Antibody variants against a cold shock protein

The target is a cold shock protein from Bacillota, with this sequence: MTQGTVKWFNADKGFGFIEIEGGDDVFVHFSAIQGEGFKSLEEGQKVTFDIEQGQRGAQAANVHKA

The starting antibody Fv, numbered sequentially along each chain, is: VH: QVQLVQSGAEVKKPGASVKVSCKASGYTFYYHVHNWMRQAPGQGLEWMGWIISIIDEIKYADKFQGRVTFTLDTSISTAYMELSRLRSDDTAVYYCAREDKSDTNEFDYWGQGTLVTVSS VL: DVVMTQSPLSLPVTLGQPASISCRSSQSLLNRNGYNSLHWYLQKPGQSPQLLIYKGSERFSGVPDRFSGSGSGTDFTLKISRVEAEDVGVYYCMQANIDGATFGQGTKLEIK

Folding the sequences together gives this model.
């Protein structure tokens, strides 16, 4: 369980990046966002998530808005 | 320093194909959307489509659907645009551009352009 | 399809005087997050386009503060408070909210 802040998210294209303290930015795809409604994030949104190793590097999973 | 460097000018006959390259440097190529535009002599800019490496998605403008193909080689940070069945009205300068990391899709850096001339 | 209309298409301006360019969209350019996906580019003679203003009103890095953008939704304006010789070129607005991108026709700014 990692905490971070959404650096930017492109709702049109369904992806973005989450900033974490002391680490590299983490890729997030809209399909990893949990909860009801349109799966999107906004710049500055606080989130909790898991980091998984994907084919193209680390990515966010089980993303919850805090 | 963000930079996009395109391949050199090309002269083609009608019916041929052309493949323009766009080599990126100074940023993480994989994380950015790349767009293609063209500009016929004395005319305005025309959007051709985009390609996104990180989610393996492509969108072509309707006008070019079926004639244009976008590809990437992430190992050398290079985007490609191929236009087939060329006609004289495909004569234009072709541009690549990257999108800024944002939710508004602005193109913050552009290649220098590649003149493609189609003549019989 | 989104129609982008620029006005005027030709803009002769005296050095040091203000200039104003209008851009209108057939559809709203406010995205889901409430930002305008409307951007302004300058293409100087013999050069590639360069980003001037994004999100309708934000100056891109290195753009002088004599350039400003305003408007929201469907009606947008680019203003140059005092035109300089280096401002010569063709100005394009571009929407990036609907079905990819659409450019306006361009406005050619010339020094008279």
């Amino acid at each position: 369980m990692t905490q971070g802040t959404v650096k930017w998210f492109n709702a049109d294209k369904g992806f973005g990046f989450i900033e974490i303290e002391g680490g590299d930015d983490v890729f997030v795809h809209f399909s990893a966002i949990q909860g009801e409604g349109f799966k999107s994030l906004e710049e500055g949104q606080k989130v909790t998530f898991d980091i998984e190793q994907g084919q193209r590097g680390a990515q966010a999973a089980n993303v919850h808005k805090a | 320093q963000v930079q996009l460097v395109q391949s050199g000018a090309e002269v083609k006959k009608p019916g041929a194909s052309v493949k323009v390259s766009c080599k990126a440097s100074g940023y993480t190529f994989y994380y950015h959307v790349h767009n293609w535009m063209r500009q016929a002599p004395g005319q305005g800019l025309e959007w051709m489509g985009w390609i996104i490496s990180i989610i393996d998605e492509i969108k072509y403008a309707d006008k070019f659907q079926g004639r244009v193909t976008f590809t990437l080689d992430t190992s050398i940070s290079t985007a490609y645009m191929e236009l087939s069945r060329l006609r004289s009205d495909d004569t234009a300068v072709y541009y690549c551009a990257r999108e800024d990391k944002s939710d508004t899709n602005e193109f913050d850096y552009w290649g220098q352009g590649t003149l493609v001339t189609v003549s019989s | 399809d989104v129609v982008m209309t620029q006005s005027p298409l030709s803009l002769p301006v005296t050095l040091g005087q203000p200039a104003s360019i209008s851009c209108r969209s057939s559809q709203s350019l406010l995205n889901r997050n409430g930002y305008n996906s409307l951007h302004w580019y300058l293409q100087k003679p013999g050069q590639s386009p360069q980003l001037l203003i994004y999100k309708g009103s934000e100056r891109f890095s290195g753009v002088p503060d004599r350039f400003s953008g305003s408007g929201s939704g469907t009606d947008f304006t680019l203003k140059i408070s005092r035109v300089e010789a280096e401002d010569v070129g063709v100005y394009y607005c571009m929407q990036a909210n609907i079905d990819g991108a659409t450019f306006g026709q361009g406005t050619k700014l010339e020094i008279k």

All structures and binding effects here are computed predictions, not measurements.

The first mutant is heavy-chain Glu99Tyr, which replaces a CDR-H3 glutamate that forms a salt bridge with the target's Lys13. The variant is predicted to bind far worse than the start. No reliable pose emerges, but losing the charge pair and having to fit a bulky ring are both plausible causes.

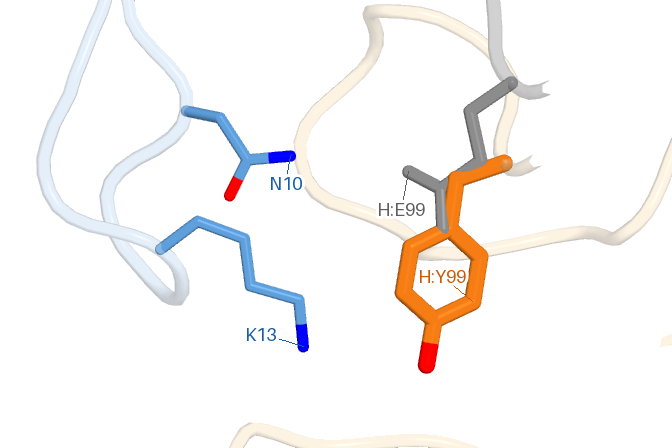
Heavy-chain Glu99Tyr, with the old side chain in gray, the new one in orange, and target Asn10 and Lys13 in blue. These views use one predicted model apiece and draw its polar contacts as dashes; the text counts only contacts that most of the models share.

Heavy-chain Lys101Glu reverses the charge of a CDR-H3 residue lying against the target's Trp8. Predicted binding improves, and this mutant becomes the running best. The glutamate keeps the Trp8 contact and adds a salt bridge to target Lys7, whose positive charge probably suits an acid better than another lysine.

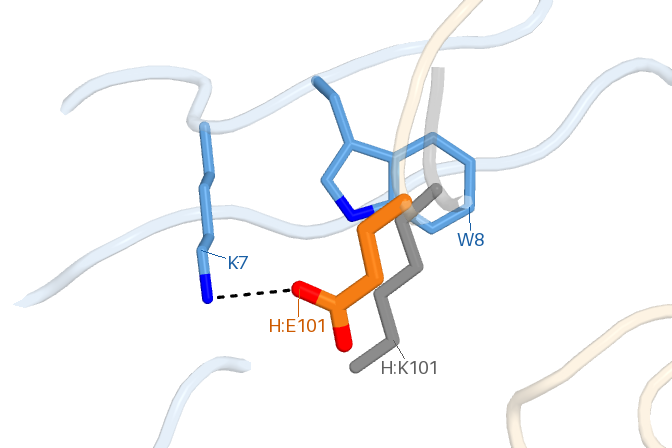
Heavy-chain Lys101Glu beside target Lys7 and Trp8.

Light-chain Ile98Ala trims a CDR-L3 residue that has no consistent contact with the target. The edit improves modelled binding and joins Glu101 in the running best. Alanine rests against target Asp12, suggesting that a smaller side chain lets the loop settle closer.

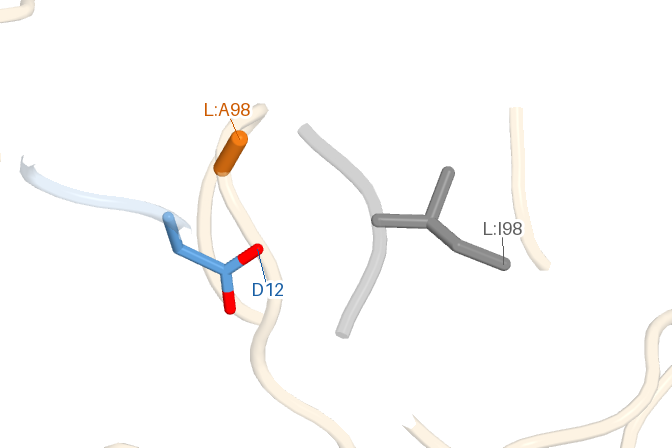
Light-chain Ile98Ala near target Asp12, with the old binder overlaid on the new pose.

Heavy-chain Ser102Glu alters a CDR-H3 residue whose backbone hydrogen-bonds to target Asn10. This variant is expected to bind worse than the running best. The bond disappears, the glutamate only grazes target Trp8 and Asn10, and heavy-chain Ile55 loses contact with target Phe15. The longer side chain may push the backbone out of position.

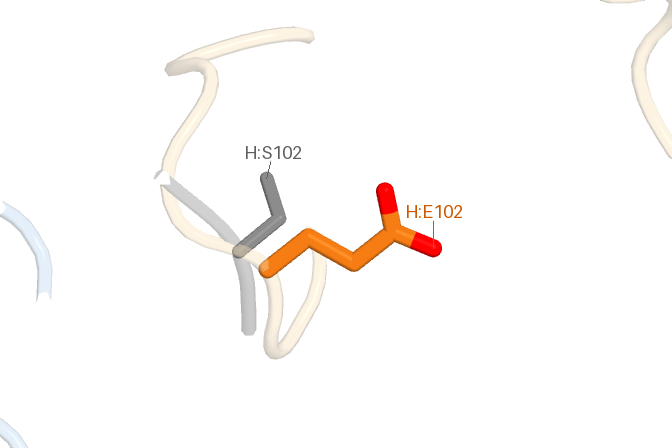
Heavy-chain Ser102Glu, with no target residue near enough to draw.

Heavy-chain Ile55Gln puts a polar amide in CDR-H2, where isoleucine sits on the target's Phe15 and Phe27. Computed binding deteriorates. Glutamine keeps only the Phe27 contact, probably because it is a poorer match for these hydrophobic rings.

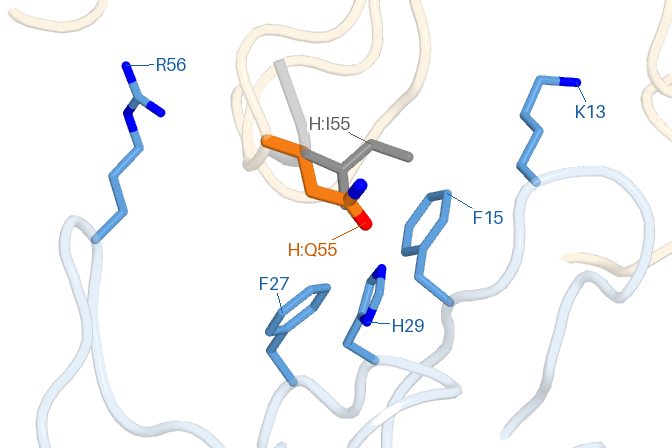
Heavy-chain Ile55Gln among target Lys13, Phe15, Phe27, His29 and Arg56.

Heavy-chain Ser102Leu returns to the serine that bonds to target Asn10, this time with a hydrophobic replacement. The edit impairs predicted binding. Like glutamate, leucine loses the backbone bond and merely brushes target Trp8 and Asn10, so size seems a likelier problem than charge.

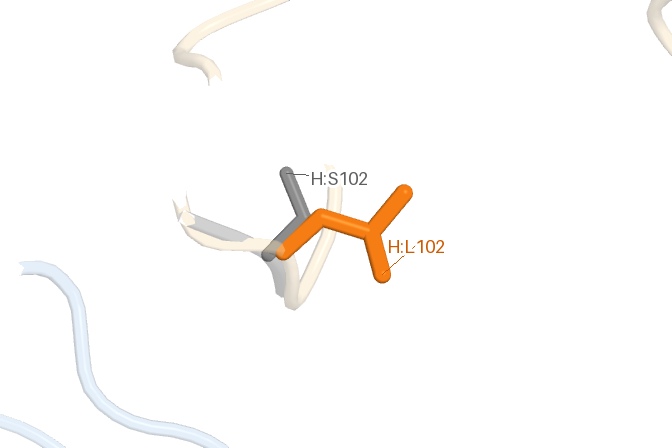
Heavy-chain Ser102Leu, with no target residue in drawing range.

Heavy-chain Tyr30Phe removes the hydroxyl from a CDR-H1 residue that only skims target Arg56 in the running best. The variant is predicted to bind about as well, and tyrosine stays. Phenylalanine lies against Arg56, but this contact apparently offers no net advantage.

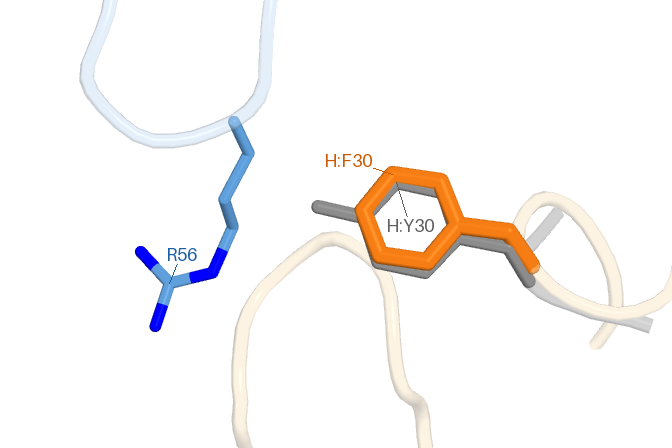
Heavy-chain Tyr30Phe next to target Arg56.

Heavy-chain Ile55Phe places a ring where isoleucine meets target Phe15 and Phe27. Modelled binding remains comparable, so the edit is not carried forward. Phenylalanine keeps both contacts and also reaches target His29. Covering the two phenylalanines seems to matter more than extending beyond them.

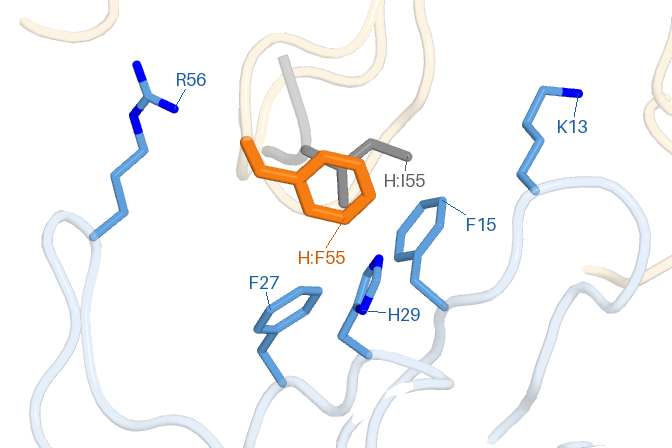
Heavy-chain Ile55Phe among target Lys13, Phe15, Phe27, His29 and Arg56.

Heavy-chain Val33Trp enlarges a CDR-H1 residue tucked against target Lys13 and Phe15. The edit severely impairs predicted binding. The complex cannot be modelled with confidence, but a reasonable guess is that tryptophan is too large for the space valine fills.

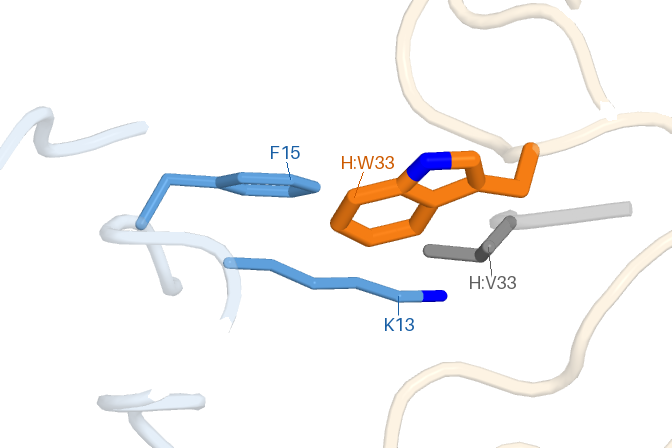
Heavy-chain Val33Trp beside target Lys13 and Phe15.

Light-chain Asn97Lys adds a positive charge at a CDR-L3 position in marginal contact with target Asp12. The variant is computed to bind worse. Lysine stays just as marginal and forms no salt bridge, while neighboring light-chain Ala98 loses its own contact with Asp12. The long side chain may disturb the loop's close approach.

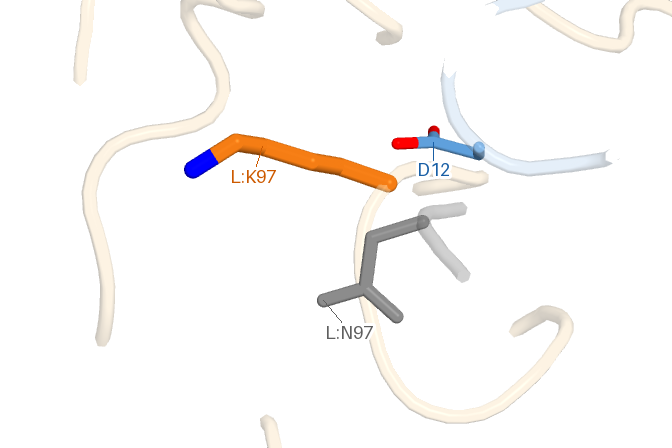
Light-chain Asn97Lys near target Asp12.

Heavy-chain Val33Glu substitutes an acid for the valine touching target Lys13 and Phe15. Predicted binding deteriorates sharply. Glutamate keeps both contacts and even forms a salt bridge with Lys13, while heavy-chain Asp103 gains a contact with target Asn10. However, the heavy chain loses hydrogen bonds from the Ile54 backbone to target Arg56, from the Ser102 backbone to target Asn10, and from Asn105 to target Asp12. Fitting in a larger, charged residue probably costs the surrounding interface more than the salt bridge returns.

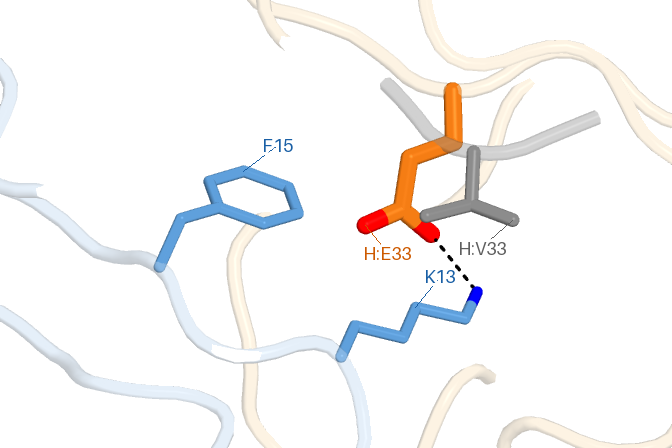
Heavy-chain Val33Glu beside target Lys13 and Phe15.

Light-chain Ala98Phe swaps the alanine resting on target Asp12 for an aromatic residue. The edit weakens modelled binding. Phenylalanine makes no lasting target contact, and a new hydrogen bond from heavy-chain Tyr30 to the backbone of target Arg56 does not compensate. Both isoleucine and phenylalanine trail alanine here, which points to limited room.

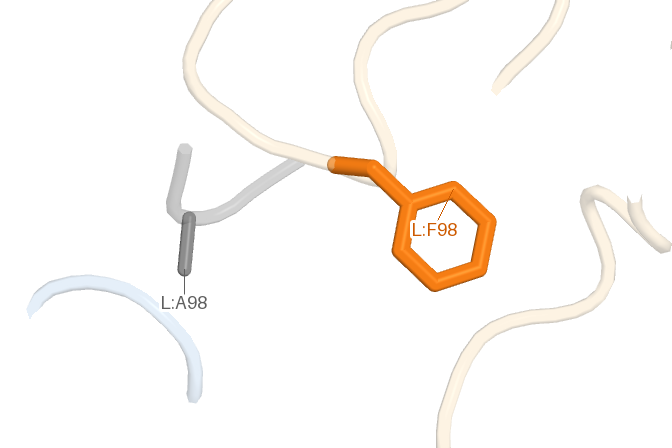
Light-chain Ala98Phe, with the old binder overlaid on the new pose and no target residue near enough to draw.

Heavy-chain Ile55Arg brings a charge to the position covering target Phe15 and Phe27. This variant is expected to bind worse. Arginine leaves both rings for target His29, and heavy-chain Ile54 also loses Phe15, although heavy-chain Tyr30 gains a hydrogen bond to the target's Arg56 backbone. As with glutamine, the likely cost is poorer coverage of the aromatic patch.

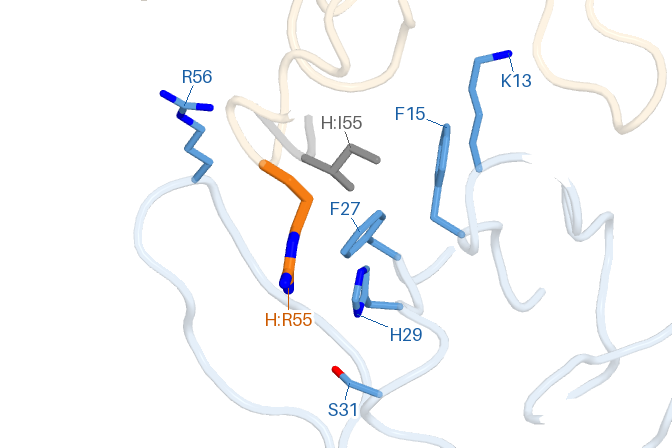
Heavy-chain Ile55Arg among target Lys13, Phe15, Phe27, His29, Ser31 and Arg56.

Heavy-chain Tyr31Arg changes a CDR-H1 residue that leans on target Phe17. Predicted binding improves, making this mutant the running best. Arginine preserves the Phe17 contact and adds a salt bridge with target Asp25. That pairing appears to outweigh any repulsion from the target's nearby Lys7.

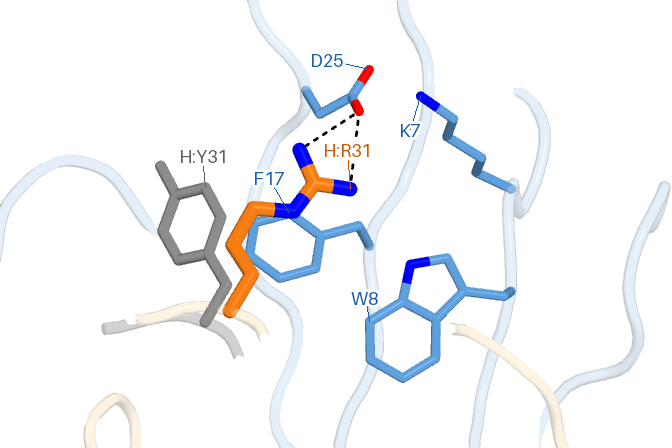
Heavy-chain Tyr31Arg with target Lys7, Trp8, Phe17 and Asp25.

Light-chain Asn97Asp turns the amide that grazes target Asp12 into an acid. The edit leaves computed binding about where it was and is not kept. Aspartate also makes only glancing contact with Asp12. Taken with the lysine result, this suggests that size matters more than charge here.

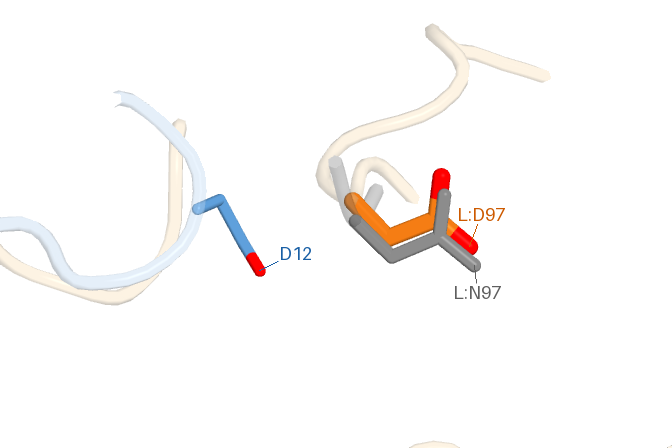
Light-chain Asn97Asp near target Asp12.

Heavy-chain Ile54Leu reshapes a CDR-H2 side chain that touches target Phe15, Phe17 and Phe27 in the running best. The variant is predicted to bind about as well, and isoleucine stays. Leucine meets the same rings, so either branched hydrophobic shape seems to serve.

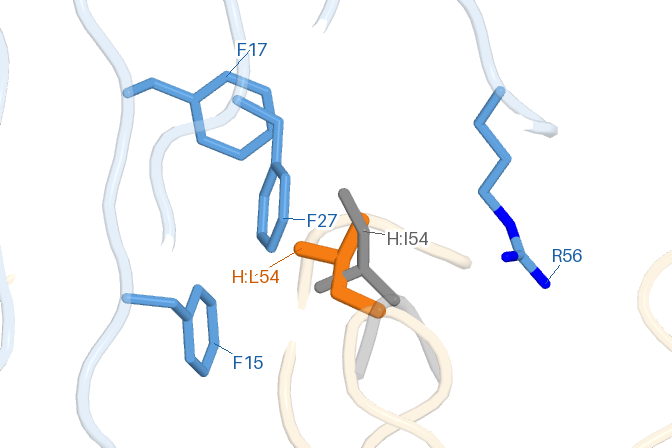
Heavy-chain Ile54Leu with target Phe15, Phe17, Phe27 and Arg56.

The best design overall combines heavy-chain Tyr31Arg/Lys101Glu with light-chain Ile98Ala. It is predicted to bind far better than the start, and its interface is modelled with confidence. Its sequence is: VH: QVQLVQSGAEVKKPGASVKVSCKASGYTFYRHVHNWMRQAPGQGLEWMGWIISIIDEIKYADKFQGRVTFTLDTSISTAYMELSRLRSDDTAVYYCAREDESDTNEFDYWGQGTLVTVSS VL: DVVMTQSPLSLPVTLGQPASISCRSSQSLLNRNGYNSLHWYLQKPGQSPQLLIYKGSERFSGVPDRFSGSGSGTDFTLKISRVEAEDVGVYYCMQANADGATFGQGTKLEIK

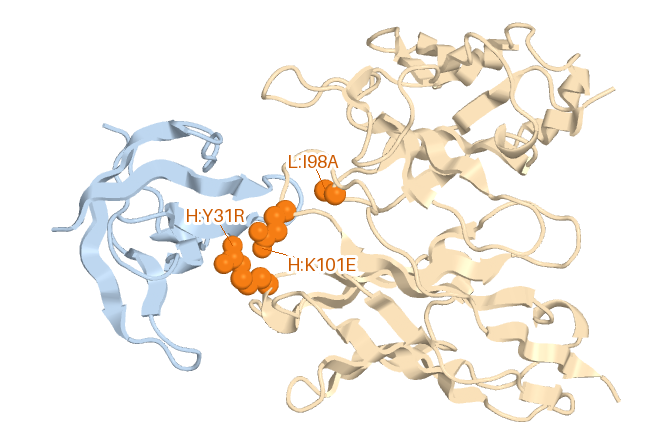
The final complex, with the target in pale blue, the binder in pale orange, and side chains that differ from the start as orange spheres.

Against this target, the predictions favor hydrophobic cover for the aromatic patch of Phe15, Phe17 and Phe27, supplied largely by heavy-chain Val33, Ile52, Ile54 and Ile55. Leucine at 54 and phenylalanine at 55 are tolerated, while position 33 does best with compact valine.

Around that patch, they favor well-placed charges: heavy-chain Glu99 paired with target Lys13, heavy-chain Arg31 with target Asp25, and heavy-chain Glu101 beside target Trp8. In the final model, Glu101 hydrogen-bonds to Trp8 and no longer bridges to target Lys7, so its benefit may not rest on that salt bridge alone. Small residues suit the approach to the target's Asn10 and Asp12, where heavy-chain Ser102 and light-chain Ala98 make backbone hydrogen bonds and heavy-chain Asn105 bonds to both target residues.

The predictions argue against polar or charged residues at heavy-chain 55, against trading heavy-chain Glu99 for an aromatic ring, and against larger side chains at heavy-chain 33 and 102 or light-chain 97 and 98, even where an opposite charge on the target lies close by.